A nanobody against a CULT domain from Rhodospirillales

The surface that the nanobody covers on this CULT domain-containing protein from Rhodospirillales is built from strands and loops, with a cluster of tryptophans and phenylalanines and several charged side chains. All structures and binding effects described here are computational predictions, with no measurement behind them.

Target sequence: MAPDGGHERICANPAGRMFTVVCFLEAPGATDRGAPTEEFTWFTGHAWNFAHCRACADHLGWRYTSDLDPPLFWGLIKDRLSSLSK

Starting nanobody: EVQLQASGGGLVQAGGSLRLSCAASGSSFSLNYMAWYRQSPGKERELVAKSVIDLTVYADSVKGRFTISNDAAKNTVDLQMNSLKPEDTAVYYCNAARLPRPYQDDLDDDVWGQGTQVTVSS

The predicted pose of the binder on its target:
């Protein structure tokens, strides 16, 4: 569940790239990589690092962590979720 | 603008070793996706190995024989190829990108180096 209560969000960066991000409290098929940072976060108060498929290492989105509620959630790119269903 | 230069190819006998190197230049951004692909005549280009941050993935045909490694200080990615077989003969290409950050410019466009020929004779 996203910090603002949304399950699915359309997120844009300044370059105009659009991601449909689906938020999950758990993503057992994913692993995180990189030092968490709040730079460029879409979710104020949450730091992010990269989320990858455990099996194939494909980039799936981002893992978010915070001292706020929820303390951890995964923001995964909707059209990349097929990697996790296997 | 990022440019990649691949080197280290050549002719080697079966059972031998080669080390390919891919140097990135012209980038002010950290490249955290680097990969080696290969292409034999008449075949599709195939992934050989990739390094994503600190994760590595290898094609089944090269597992245990090839090792990908990064040197962030030199901005290079190397492919150590041991126990080479004639079926490893191909043009090898390096590929690099930066993974997209949430609210910053999306680095969609990956960069390809020119190929380096590896020929393994029996």
């Amino acid at each position: 569940m996203a910090p603002d209560g949304g399950h699915e969000r359309i997120c844009a960066n300044p370059a105009g790239r659009m991601f449909t991000v689906v938020c999950f409290l758990e993503a057992p098929g994913a692993t995180d990589r990189g030092a968490p940072t709040e730079e460029f976060t879409w979710f104020t108060g949450h730091a992010w690092n990269f989320a990858h498929c455990r099996a194939c290492a494909d980039h799936l989105g981002w893992r978010y962590t915070s001292d706020l509620d929820p303390p951890l959630f995964w923001g995964l790119i909707k059209d990349r979720l097929s990697s996790l269903s296997k | 603008e990022v440019q990649l230069q691949a080197s280290g190819g050549g002719l080697v006998q079966a059972g031998g070793s080669l080390r390919l190197s891919c140097a990135a230049s012209g980038s002010s951004f950290s490249l955290n996706y680097m990969a080696w692909y290969r292409q034999s005549p008449g075949k599709e280009r195939e992934l050989v190995a990739k390094s994503v941050i600190d994760l590595t993935v290898y094609a089944d045909s090269v597992k245990g024989r090839f090792t990908i490694s990064n040197d962030a200080a030199k901005n290079t990615v190397d492919l150590q190829m041991n126990s080479l077989k004639p079926e490893d003969t191909a043009v090898y290409y390096c590929n690099a990108a930066r993974l997209p950050r949430p609210y910053q410019d999306d680095l969609d466009d990956d960069v390809w180096g020119q190929g380096t020929q590896v020929t393994v004779s029996s």

Residues are numbered sequentially along each chain, without an antibody numbering scheme. At the start, the binder's CDR2 makes salt bridges from K50 to target D58 and from D54 to target R33. Its CDR3 lies across the aromatic cluster, with P102 against target W42, W48 and W62. Each mutant is made from, and compared with, the parent sequence, meaning the best design so far.

L55Y is predicted to weaken binding greatly. Binder L55, in CDR2, rests against target R33, H52 and A57, and with tyrosine there the complex cannot be modelled reliably. The larger, rigid ring may not fit the space that leucine occupies.

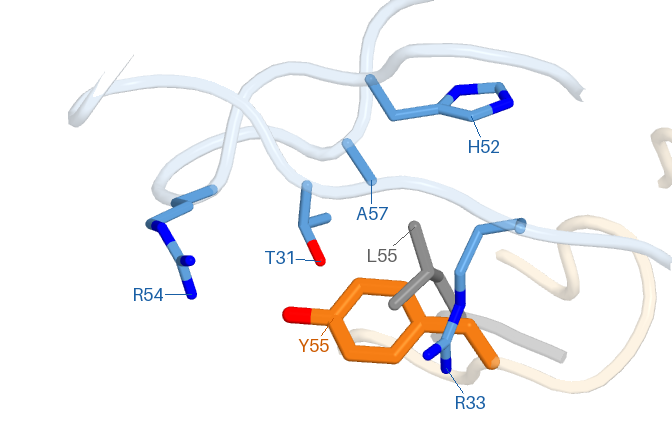
L55Y beside target R33, H52 and A57, with the old side chain gray, the new one orange and the target's residues blue. The close-ups each come from a single predicted structure, whose polar contacts are dashed; the text counts only contacts that most of the models share.

D54S also brings a large predicted loss of binding. Binder D54 pairs with target R33, whereas serine is shorter and uncharged. The mutant has no dependable pose, which suggests that the salt bridge helps anchor CDR2.

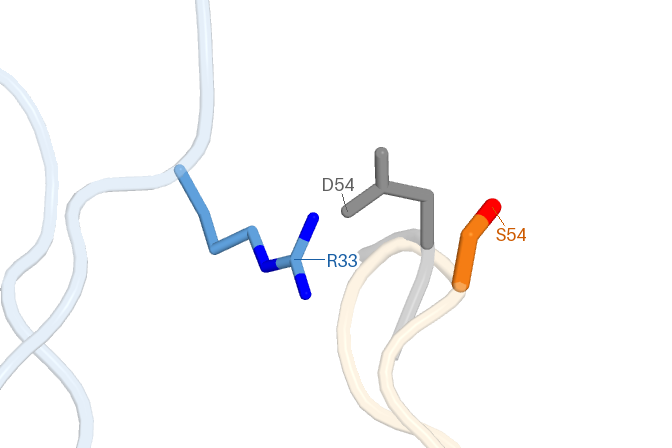
D54S with target R33.

P102I+D106L, in CDR3, is predicted to strengthen binding. The pose shifts: I102 lies against target F40, away from the tryptophans that proline touched, and L106 meets target R17 and F19, where aspartate had no steady partner. Binder Y103 gains contact with target A15, and binder Q104 a hydrogen bond to the backbone of target F40, while CDR2 loses some contacts and gains another. This mutant alone cannot apportion the credit. It becomes the parent sequence.

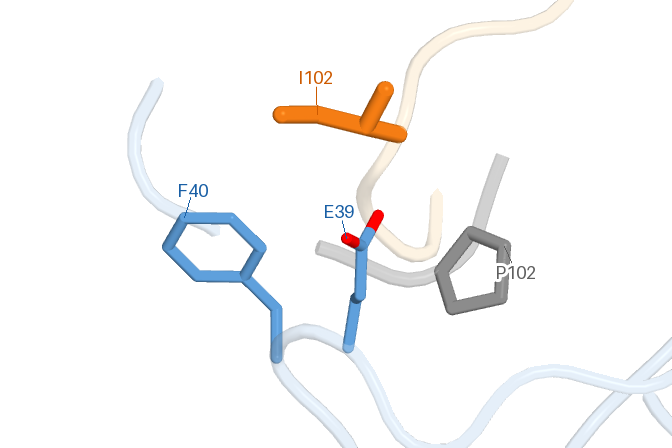
P102I near target E39 and F40, with the old binder laid onto the new pose.

With L106D, predicted binding strengthens. In the shifted pose, aspartate keeps leucine's contacts with target R17 and F19 and adds a salt bridge to target R80, a good match for a site flanked by arginines. Binder K50 and D108 also gain hydrogen bonds to the target backbone. The edit is kept, so the parent sequence now differs from the start only by P102I, which earns the credit for the gain. Removing proline probably lets CDR3 rearrange, since binder Q104 now sits among the tryptophans that P102 once touched.

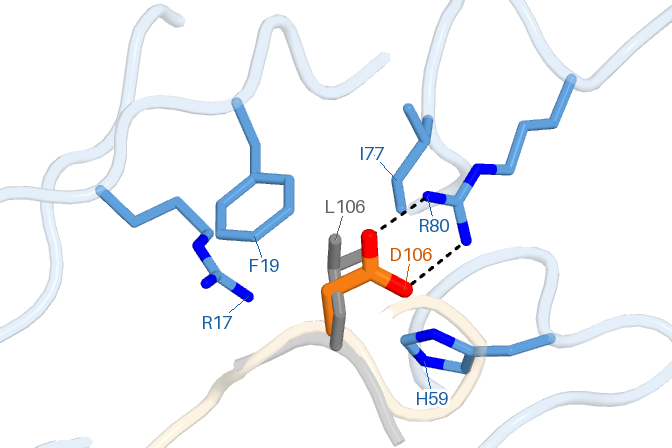
L106D among target R17, F19, H59 and R80.

D106N is predicted to weaken binding. Asparagine has nearly the shape of aspartate and hydrogen-bonds to target R80, but the salt bridge and the packing on target R17 and F19 disappear, as do the bonds that binder K50 and D108 had gained. The charge itself appears to matter.

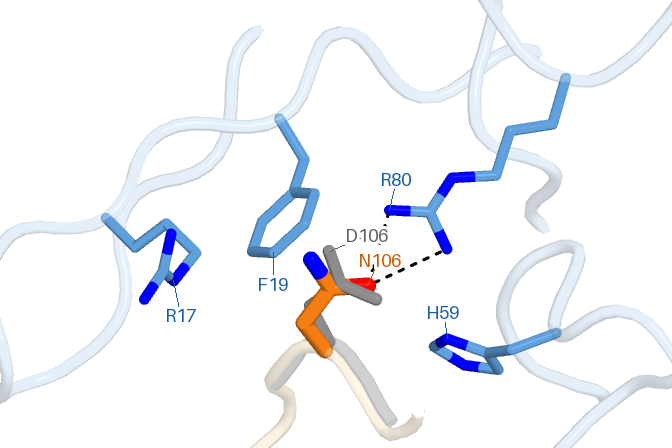
D106N with target R17, F19 and R80.

For Q104G+D108S, the prediction is much weaker binding. Binder Q104 fits against target T41, W42, W48 and W62, hydrogen-bonding to target Y64 and, through its backbone, to target N13. Glycine has no side chain to fill this pocket. S108 loses aspartate's hold on target H59, and new contacts by binder Y103 evidently do not compensate. Either edit could contribute.

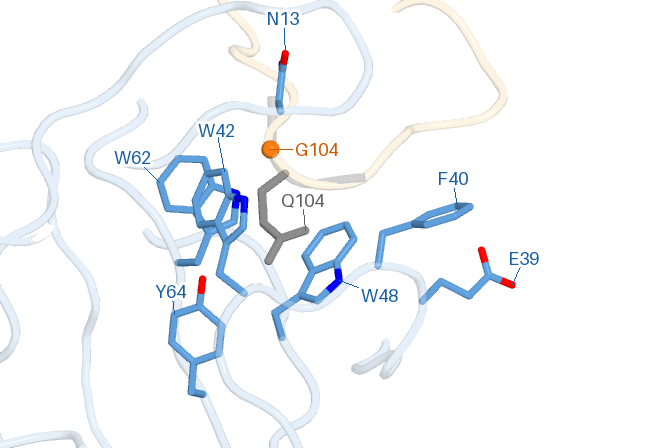
Q104G with target N13, W42, W48, W62 and Y64.

V52L+I102L weakens predicted binding sharply. Binder V52 lies against target R33 and H52. The longer leucine keeps H52, reaches target A57 and forms a backbone hydrogen bond to R33, but the salt bridge between binder K50 and target D58 is lost. At 102, both side chains only graze the target. A disturbed CDR2 is a plausible cause, though the edits are not separated.

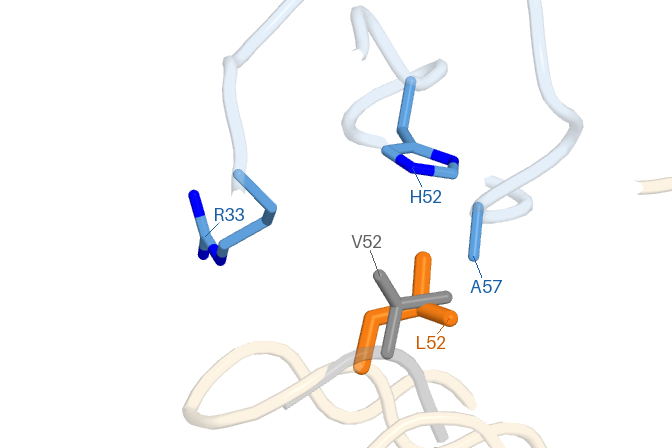
V52L with target R33, H52 and A57.

Binding is predicted to weaken with I102F+D105T. Phenylalanine, like isoleucine, only brushes target E39, F40 and W48, so its ring adds little contact. T105 keeps aspartate's hydrogen bond to target N13 but cannot keep its salt bridge to target R17, and binder D108 leaves target H59. The missing charge may explain part of the loss.

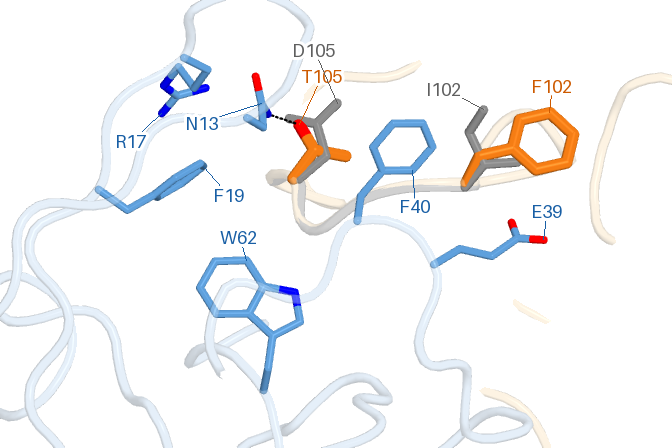
D105T and I102F with target N13, R17, E39 and F40.

D106K+L107F is predicted to weaken binding severely. Lysine puts a positive charge where aspartate faced target R17 and R80. Phenylalanine adds bulk where binder L107 nestles against target F50 and H59. Repulsion and crowding are both possible, but no reliable pose emerges to tell them apart.

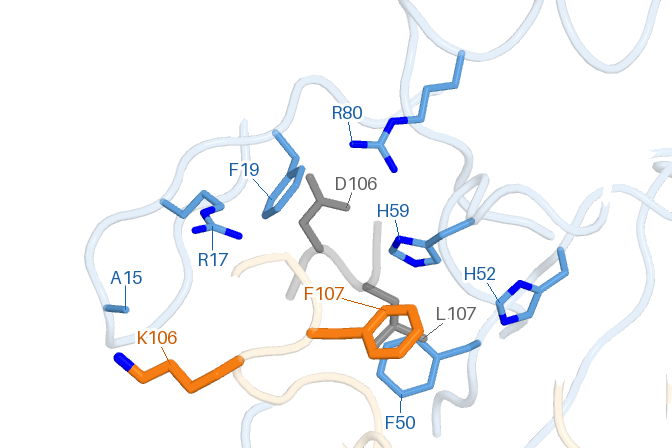
L107F and D106K near target R17, F50, H59 and R80, with the mutant laid onto the earlier design's pose.

Q104M causes a steep fall in predicted binding. Methionine is similar to glutamine in length, yet makes only glancing contacts in place of the packing on the tryptophans and the bond to target Y64. Binder L107 also loses its hold on target F50 and H59. The pocket seems to need an amide's hydrogen bonding, which a nonpolar chain cannot supply.

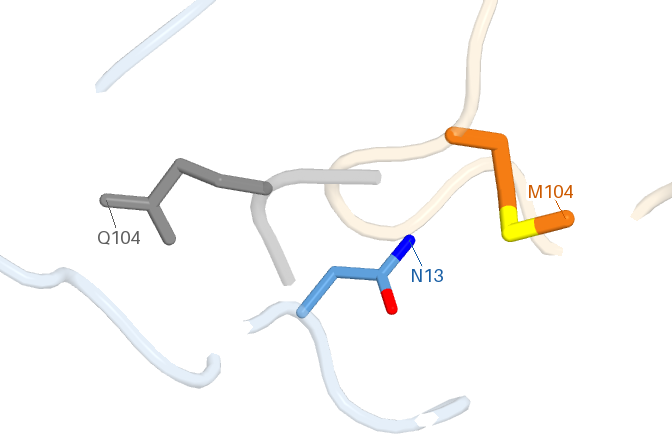
Q104M near target N13, with the old binder laid onto the new pose.

Under D54Y, predicted binding is far weaker. Tyrosine makes only slight contact with target R33, and binder K50 loses its bond to the backbone of target A57. A small hydroxyl side chain and a large one both do poorly here, pointing to aspartate's charge as the useful feature.

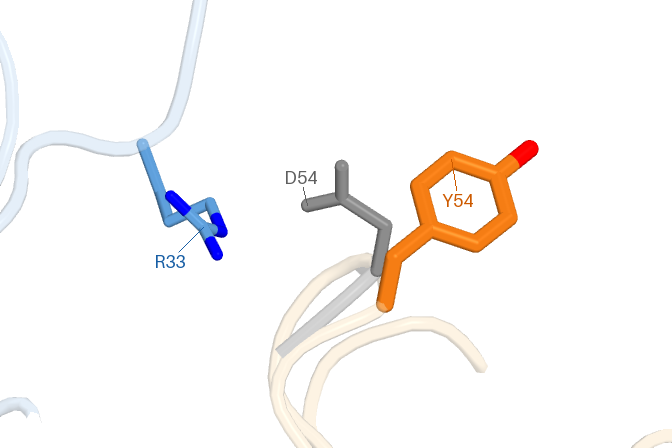
D54Y with target R33.

D106Y+D108L is predicted to weaken binding. Tyrosine spreads over target R17, F19, I77 and R80 but gives up the salt bridge. L108 removes a negative charge from beside target D58, yet loses aspartate's contacts with target H59. The added packing and relieved repulsion apparently do not repay the lost polar bonds.

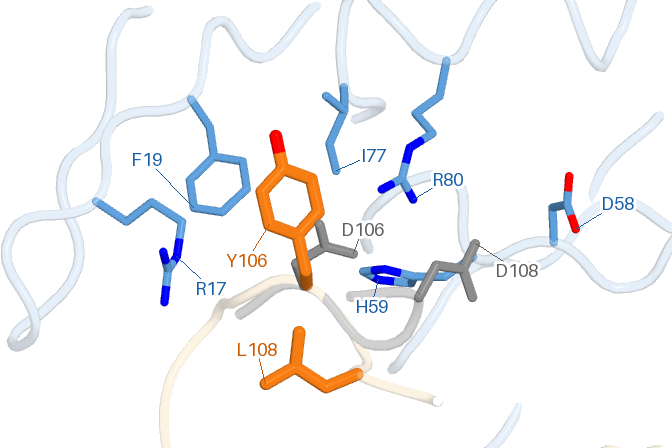
D106Y and D108L with target R17, F19, D58, H59 and R80.

Q104F lowers predicted binding substantially. An aromatic ring might seem suited to the target's tryptophans, but the mutant yields no trustworthy pose. Phenylalanine is bulkier than glutamine and, like methionine, cannot replace its bond to target Y64.

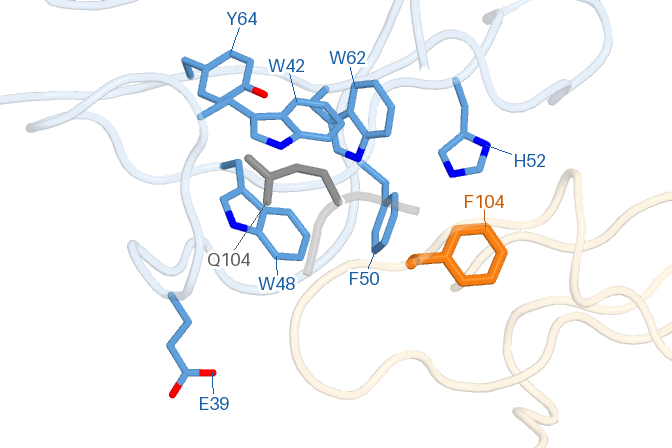
Q104F among target W42, W48, W62 and Y64, with the mutant laid onto the earlier design's pose.

The prediction for Q104I+D106L is a large weakening of binding. I104 loses the tryptophan pocket and only skims target N13, F50 and H59, while L106 trades the salt bridge to target R80 for contact with target F50. Leucine at 106 carries a smaller penalty on its own, so the branched, nonpolar residue at 104 probably adds to the damage.

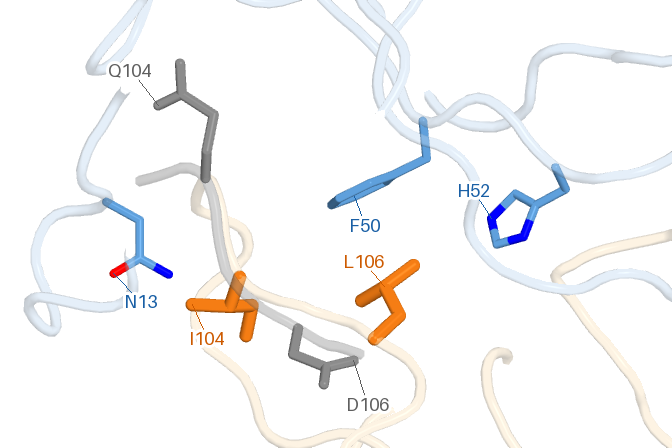
Q104I and D106L near target N13, F50 and H52, with the old binder laid onto the new pose.

V52L+R101S is predicted to weaken binding markedly. Binder V52 packs against target R33 and H52, and binder R101 against target F50, but the mutant cannot be placed with confidence. Both mutants containing V52L fare badly, which casts suspicion on leucine without isolating its effect.

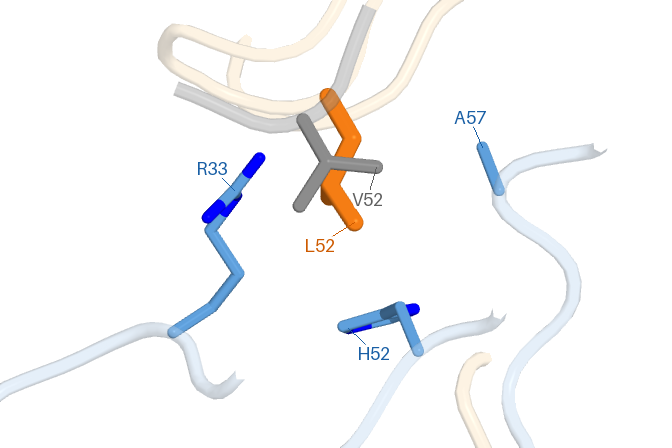
V52L beside target R33, H52 and A57.

With R101V+D106H, predicted binding weakens. Valine preserves arginine's contact with target F50. Histidine touches target F19 and hydrogen-bonds to target R80 without forming a salt bridge. The resemblance to D106N suggests that lost charge is again a cause, although R101V may contribute.

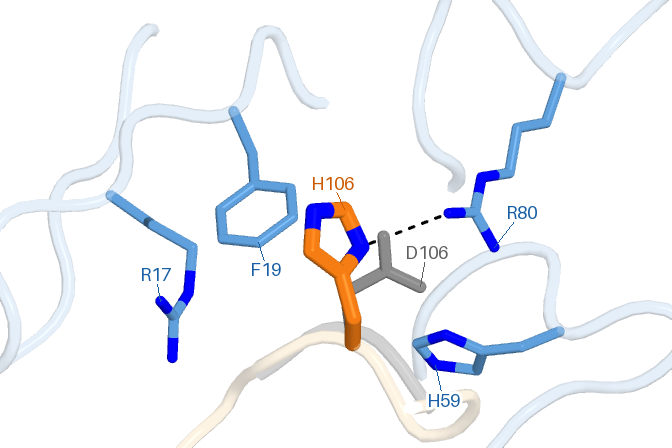
D106H with target R17, F19 and R80.

The best design overall is the starting nanobody with P102I alone. It is predicted to bind far more strongly than the start, and its modelled interface is moderately confident.

Final nanobody: EVQLQASGGGLVQAGGSLRLSCAASGSSFSLNYMAWYRQSPGKERELVAKSVIDLTVYADSVKGRFTISNDAAKNTVDLQMNSLKPEDTAVYYCNAARLPRIYQDDLDDDVWGQGTQVTVSS

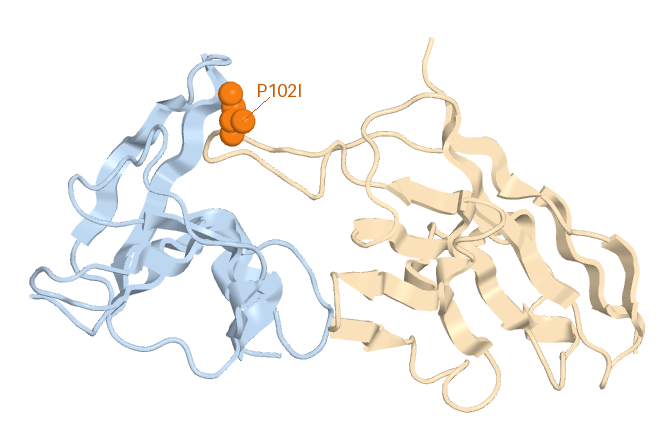
The final complex, with the target pale blue, the binder pale orange and the side chain that differs from the start as orange spheres.

Against this target, the predictions favor a CDR3 that seats glutamine 104 among target W42, W48 and W62, with a hydrogen bond to target Y64. Isoleucine is preferred to proline at binder position 102, probably for the loop shape it permits, since it has little contact of its own. The target's arginines call for acidic partners: binder D54 for R33, D106 for R80 and, on less direct evidence, D105 for R17. Binder Y103 and L107 supply packing around the pocket, D108 holds target H59, and K50 pairs with target D58.

The predictions disfavor nonpolar replacements at binder position 104, loss of negative charge at 54 or 106, and tyrosine at 55. Larger side chains at 52 and 107 also look risky, though they appear only alongside other edits. Despite its many aromatic rings, this surface appears to reward well-placed polar groups more than added hydrophobic bulk.